An antibody Fv modelled against the toxin Doc

The starting design was an antibody Fv that lay across a largely helical face of Doc, a toxin from Micromonosporaceae. Its VH loops covered mostly nonpolar side chains, while VL met an acidic stretch near the target's N-terminus. All structures and effects described here came from computational prediction, and none was confirmed by experiment.

Target sequence: MIYLDVEDLVDIAAAVLAPQDVVIRDLGLLSMSAHRPQTRAFGHEPYPTVADKAAALLVALCMNHPLQDGNKRIALAAAWVFCGLHTGGQPEMTNDDAFNLVMGVAEGRLDVPEVSAALWKAGIVGS

Starting design: VH: QVQLVQSGAEVKKPGASVKVSCKASGYTFDLFPTHWVRQAPGQRPEWMGWIKQEDGVTKYSQKFQDRVNLTRDTSASTVFMELINLRFEDTAIYYCIRWFLFMPWGQGTLVTVSS VL: EIVLTQSPLSLPVTLGQPASISCRSSQDLRKSGGSSYLNWFQQRPGQSPRRLIYKASKRFSGVPDRFSGSGSGTDFTLRISRVEAEDIGVYYCMQTRELPYTFGQGTRLEIK

Backbone model:
Amino acid sequence: MIYLDVEDLVDIAAAVLAPQDVVIRDLGLLSMSAHRPQTRAFGHEPYPTVADKAAALLVALCMNHPLQDGNKRIALAAAWVFCGLHTGGQPEMTNDDAFNLVMGVAEGRLDVPEVSAALWKAGIVGS
Amino acid sequence: QVQLVQSGAEVKKPGASVKVSCKASGYTFDLFPTHWVRQAPGQRPEWMGWIKQEDGVTKYSQKFQDRVNLTRDTSASTVFMELINLRFEDTAIYYCIRWFLFMPWGQGTLVTVSS
Amino acid sequence: EIVLTQSPLSLPVTLGQPASISCRSSQDLRKSGGSSYLNWFQQRPGQSPRRLIYKASKRFSGVPDRFSGSGSGTDFTLRISRVEAEDIGVYYCMQTRELPYTFGQGTRLEIK
Repeated sequence: MIYLDVEDLVDIAAAVLAPQDVVIRDLGLLSMSAHRPQTRAFGHEPYPTVADKAAALLVALCMNHPLQDGNKRIALAAAWVFCGLHTGGQPEMTNDDAFNLVMGVAEGRLDVPEVSAALWKAGIVGS
Repeated sequence: QVQLVQSGAEVKKPGASVKVSCKASGYTFDLFPTHWVRQAPGQRPEWMGWIKQEDGVTKYSQKFQDRVNLTRDTSASTVFMELINLRFEDTAIYYCIRWFLFMPWGQGTLVTVSS
Repeated sequence: EIVLTQSPLSLPVTLGQPASISCRSSQDLRKSGGSSYLNWFQQRPGQSPRRLIYKASKRFSGVPDRFSGSGSGTDFTLRISRVEAEDIGVYYCMQTRELPYTFGQGTRLEIK
């Protein structure tokens, strides 16, 4: 399993936000967001599948707001990169569906289980 | 799977121009810029520039900036690379690349410049 | 711009034996985070390049574990621990430290 670290997230943000500079608001929150997919609790992985891990990353980046700008776009982009690294493909989702997914998270209506289910439905299957 | 599908091979005369298309298959809205690289026979690959699908912002290699133009059609999920005033040394395979960690490449478009 | 120099340019090998390819950069490829922004690509005959290694040593999913990258700063190595017939092709290093991104000359791997 390949996990995205802080440097990877900054590289993704730089690509997405160009020519705008990437401004980190809280490095600790960025680091926590990067590590959430590999979280272990009580000897277990709360995010066992690729979809669960991608969802955890998306939700963490979206809700923790580690960047000055672009947190929703970077949450989506980082989750898509993570899916691609492990499946060779991207979630099969329209732009409107992807936008509504991240907005649902930002508004507190969706959490990891709902995002994971959406990714699974979009073709992100397997562990 | 992520696929980038490019337009077909072209044969051009010196002084002409060429426009190569690159369409993302199965791709939703483009969050990442598309890069263009060419590889002439027996030569190392050369980076030409990038374009963001969302807003059309571009960055060009200094070598190509006077002759290359990158554009996009957001309604078709397609980007275009135009190279003008073609020379014999522009004979190459031109690739589009979605530039993030796994960096999928298009299949390449052979452009041959001959008289 | 940053110049990458590969050696050797031609590398005949016997199946099952190891292979090593060197890449030297004219400038340090590290950013402030300490990672070296060097990539390795494989181009099989008649195919588009595919990325094997990023940030000098990180292997992409689906790349066999017989491929490994090492090095930092200016000196980098791609190693194949046991060459298989499917490994025939040209290998390029490529830097993404700064624009313009640049490639090495390529190393042609061929079976003796």

Residues are numbered sequentially along each chain, without an antibody numbering scheme. VH L31, F32, F100 and L101 covered a patch formed by target I12, V16, L76, A77, V81 and L85. VL Y37, K55 and K58 faced target D5, E7, D8 and D11. Each mutant was built on and compared with the incumbent, the best design up to that point.

VH T28->Y/VH L31->K/VL K55->E left the Fv a far weaker predicted binder, and the mutant could not be placed reliably on the target. T28 had only grazed the surface, but L31 had rested on target V16, L76 and A77, and K55 had formed salt bridges with target E7, D8 and D11. A charge against nonpolar residues and an acid among acids were both plausible causes.

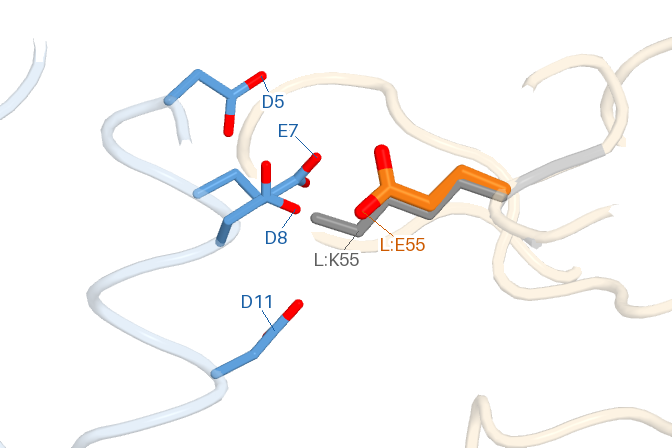
VL K55->E near target D5, E7, D8 and D11, with the mutant laid onto the earlier pose (old side chain gray, new one orange, target residues blue). The close-ups each come from a single predicted structure, whose polar contacts are dashed; the text follows the consensus of the predictions, so the two can differ.

VH F32->L, scored against the target, gave a predicted gain in affinity and became the incumbent. In CDR-H1, the phenylalanine had pressed against target I12, V16, A77 and V81, whereas the smaller leucine only brushed this patch. The contacts did not explain the gain.

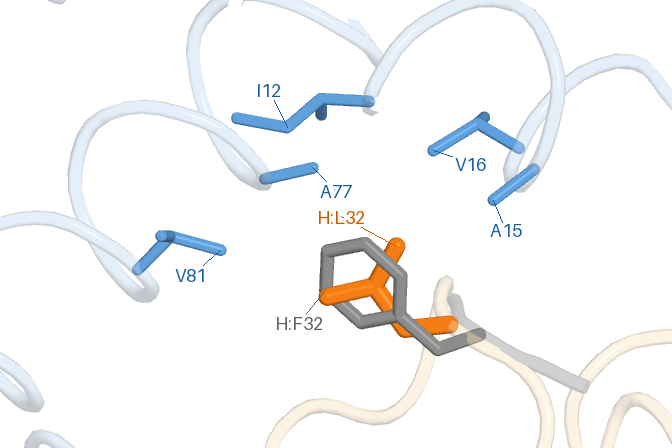
VH F32->L with target I12, A15, V16, A77 and V81.

According to the prediction, VH F100->M/VH F102->P/VL K58->R made the Fv better at holding the target, and all three mutations were carried forward. In CDR-H3, F100 had made no stable contact in the incumbent, while the flexible methionine reached target D11 and I12. Proline kept the contacts of F102 with target G84 and L85. VL R58 paired with target D8 as well as D5, and VH L101 gained target W80. The gain could not be assigned to any one mutation.

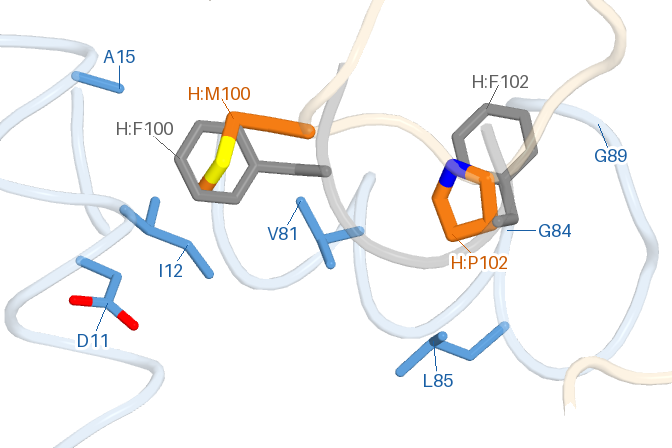
VH F102->P and VH F100->M with target D11, I12, A15, V81, G84, L85 and G89.

With VH P33->K/VH L101->F, affinity was predicted to decrease. Lysine touched target A15 as proline had, but phenylalanine traded target W80 for L85 while keeping V81. Target D11 also lost its contact with VH M100 and its salt bridge with VL K31, suggesting a disturbance beyond the mutated sites.

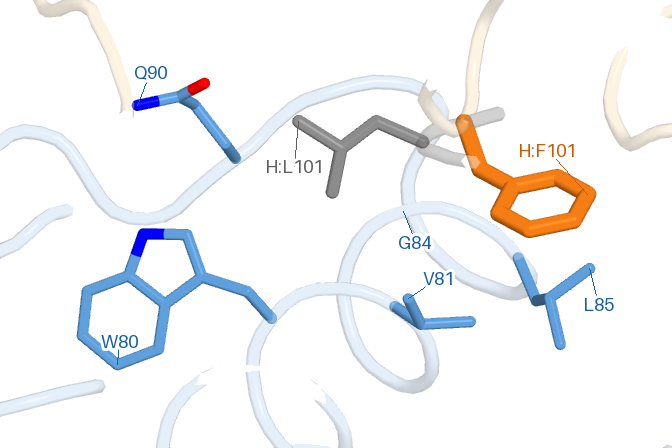
VH L101->F with target W80, V81, G84, L85 and Q90.

When introduced into the incumbent, VH K52->L/VH R98->Y/VL Y37->W severely impaired modelled binding. K52, in CDR-H2, had donated hydrogen bonds to the backbone of target V16 and A18, which a leucine side chain cannot do. Tryptophan still lay against target E7 and D11 but lacked the tyrosine's hydrogen bonds to them. Neither residue at VH 98 had a stable target contact. The lost hydrogen bonds may have contributed, although the mutations were not separated.

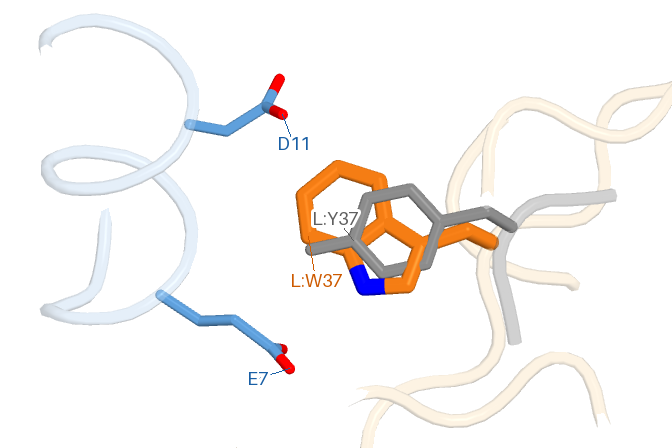
VL Y37->W with target E7 and D11.

VH P33->A/VH P102->F yielded a weaker predicted binder. Alanine gave up the proline's contact with target A15, and the restored phenylalanine met target G84 and G88 instead of G84 and L85. Proline restricts the backbone, so either replacement might also have loosened its loop.

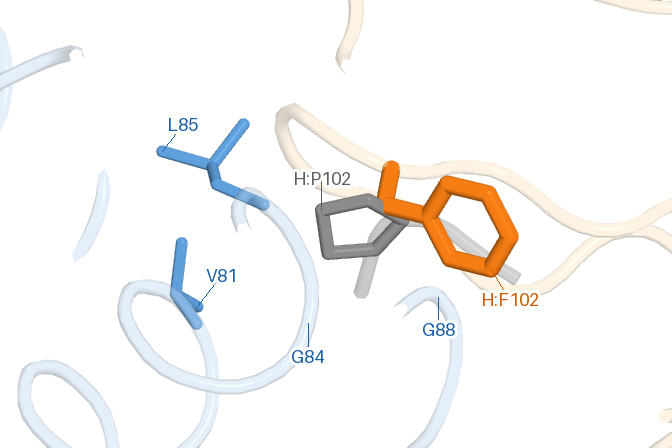
VH P102->F with target V81, G84, L85 and G88.

The mutant VH L31->S/VH P33->R/VH P102->S showed a large computed loss in affinity. Serine at 31 lost the leucine's close fit against target R73 and L76, and serine at 102 no longer held target G84 and L85. R33 found a hydrogen bond to the backbone of target A14, but VH M100 came away from target D11 and I12. The new polar bond apparently did not offset the nonpolar contact lost.

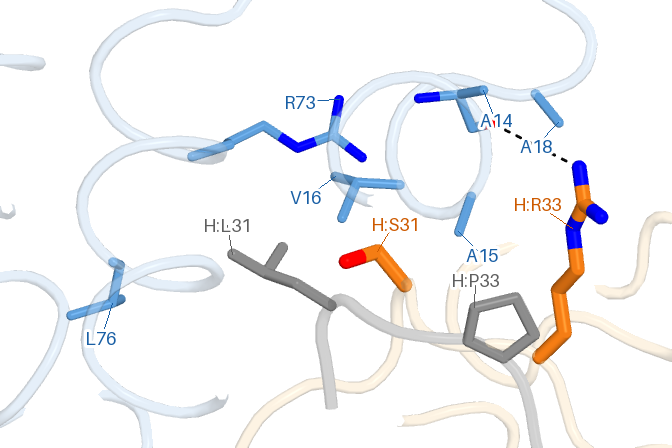
VH L31->S and VH P33->R with target A14, A15, V16, A18, R73 and L76.

By the prediction, VH L101->F alone made the Fv worse at holding the target. The ring again kept target V81 and exchanged W80 for L85. This mutation was therefore unfavorable even without VH P33->K, and branched leucine seemed to fit beside target W80 better than a larger, flat ring.

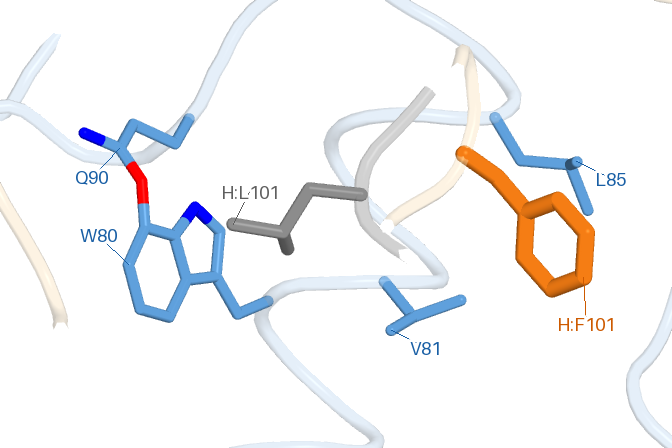
VH L101->F with target W80, V81, L85 and Q90.

With VL Y37->I/VL Y54->D, expected affinity fell sharply. Isoleucine lost the hydrogen bonds to target E7 and D11 and scarcely reached E7. The framework residue Y54 had rested on target L85, a nonpolar partner poorly suited to aspartate, which made no stable contact. VH M100 and L101 also lost their hold on target D11, I12 and W80.

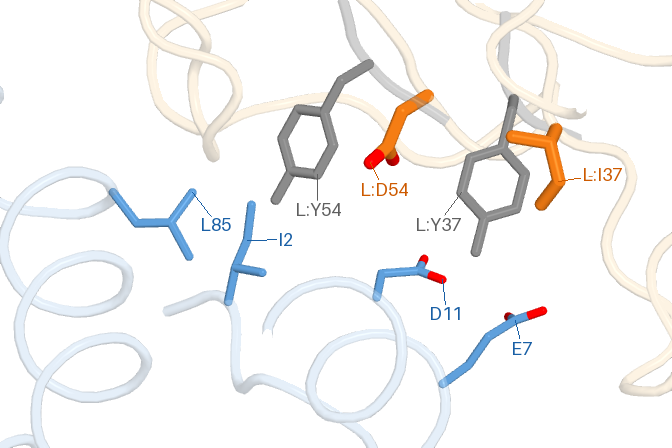
VL Y37->I and VL Y54->D with target I2, E7, D11 and L85.

Introducing VL S35->A/VL Y37->P had little effect on predicted binding, and the incumbent was retained. Both CDR-L1 positions lost their hydrogen bonds to target E7, and proline also gave up target D11. The salt bridges from VL R58 to target D5 and D8 and from VL K55 to E7 disappeared too. New hydrogen bonds from VL S32 to target E7 and from VH K52 to the backbone of target A15 may have compensated. Y37 was thus dispensable here, so its removal alone was an incomplete explanation for the earlier losses.

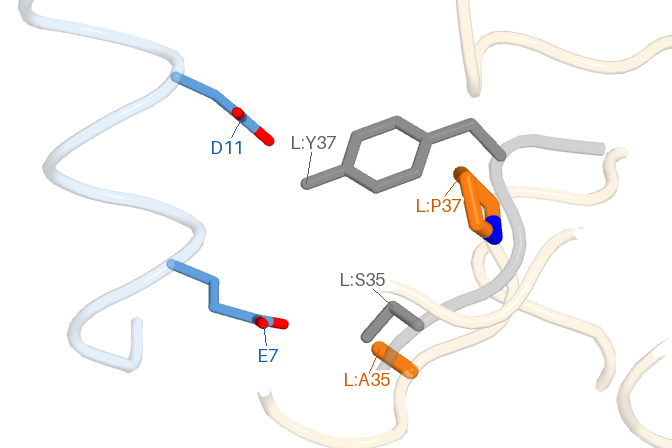
VL Y37->P and VL S35->A with target E7 and D11.

VH Y27->N/VH D30->N/VL K55->F left a much weaker binder in the prediction. N27 kept little of the tyrosine's contact with target E92, M93 and T94, and N30 lost the hydrogen bond to target N95. VL F55 lay against target I2 and L85, replacing the salt bridges to E7, D8 and D11. Both mutants that removed this lysine fared very poorly, consistent with a need for positive charge there, though each carried other mutations.

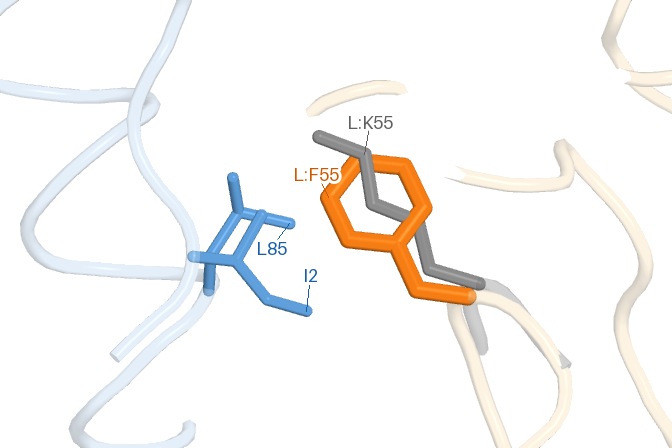
VL K55->F with target I2 and L85, the old binder laid onto the new pose.

Scoring VH M100->V gave a predicted loss in affinity. Valine kept target I12 but not D11, and nearby VH L101 shifted from target W80 to L85. The short, branched side chain probably lacked the reach of methionine.

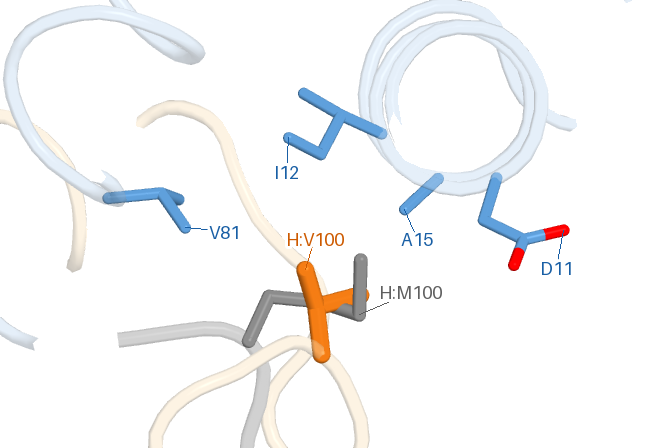
VH M100->V with target D11, I12, A15 and V81.

According to the prediction, VH Y27->Q made the Fv about as good at holding the target as before, and it was not carried forward. Glutamine preserved the contacts with target E92, M93 and T94 and added a hydrogen bond from its backbone to target Q90, while VH L31 lost target L76. This target loop apparently did not require an aromatic partner.

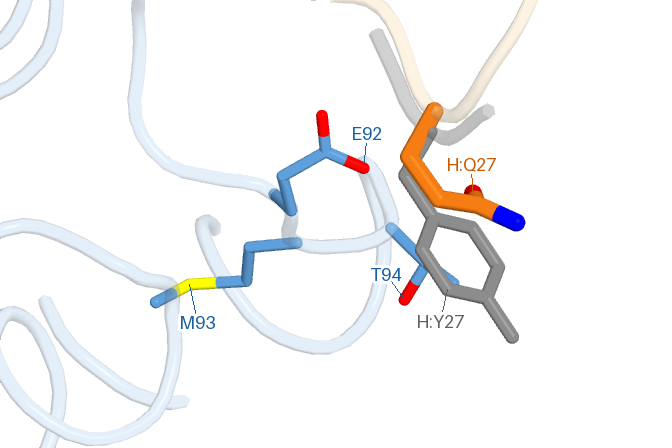
VH Y27->Q with target E92, M93 and T94.

With VH K52->R/VH E54->Y, affinity was predicted to increase, and this mutant became the incumbent. Arginine kept the hydrogen bonds to the backbone of target V16 and A18 and added one to A15, as might suit a multiple donor facing the exposed carbonyls at a helix end. Tyrosine replaced a salt bridge to target R73 with close contact against that residue. The individual contributions were not resolved.

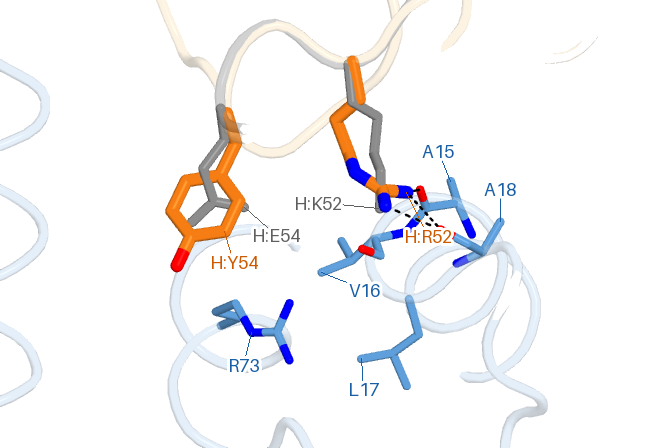
VH K52->R and VH E54->Y with target A15, V16, L17, A18 and R73.

This mutant was the best design overall. It carried VH F32->L/K52->R/E54->Y/F100->M/F102->P and VL K58->R, had a confidently modelled interface, and was predicted to bind far better than the start.

Final design: VH: QVQLVQSGAEVKKPGASVKVSCKASGYTFDLLPTHWVRQAPGQRPEWMGWIRQYDGVTKYSQKFQDRVNLTRDTSASTVFMELINLRFEDTAIYYCIRWMLPMPWGQGTLVTVSS VL: EIVLTQSPLSLPVTLGQPASISCRSSQDLRKSGGSSYLNWFQQRPGQSPRRLIYKASRRFSGVPDRFSGSGSGTDFTLRISRVEAEDIGVYYCMQTRELPYTFGQGTRLEIK

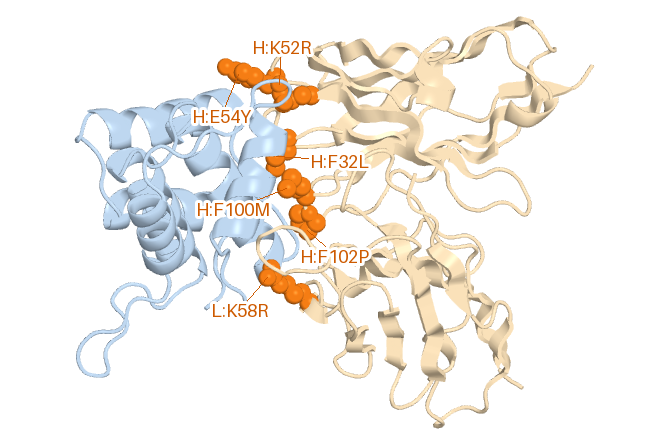
The whole final complex, with the target pale blue, the binder pale orange and side chains that differ from the start as orange spheres.

On this target, the predictions favored aliphatic side chains over the nonpolar helical face. Single mutations supported leucine over phenylalanine at VH 32 and 101, and methionine over valine at VH 100, facing target D11 and I12. Less directly, the results favored leucine at VH 31, proline at VH 33 and 102, and tyrosine at VL 54 against target L85. Around this core, the preferred design placed arginine at VH 52 toward the backbone of target A15, V16 and A18, tyrosine at VH 54 against target R73, and basic residues at VL 55 and 58 opposite the acidic stretch. VH 27 and VL 35 and 37 tolerated some replacements. The predictions argued against extra bulk at VH 101, a shorter side chain at VH 100, polar or charged residues on the nonpolar patch, and removal of the positive charge at VH 52 or VL 55, although these last two cautions rested on combined mutations.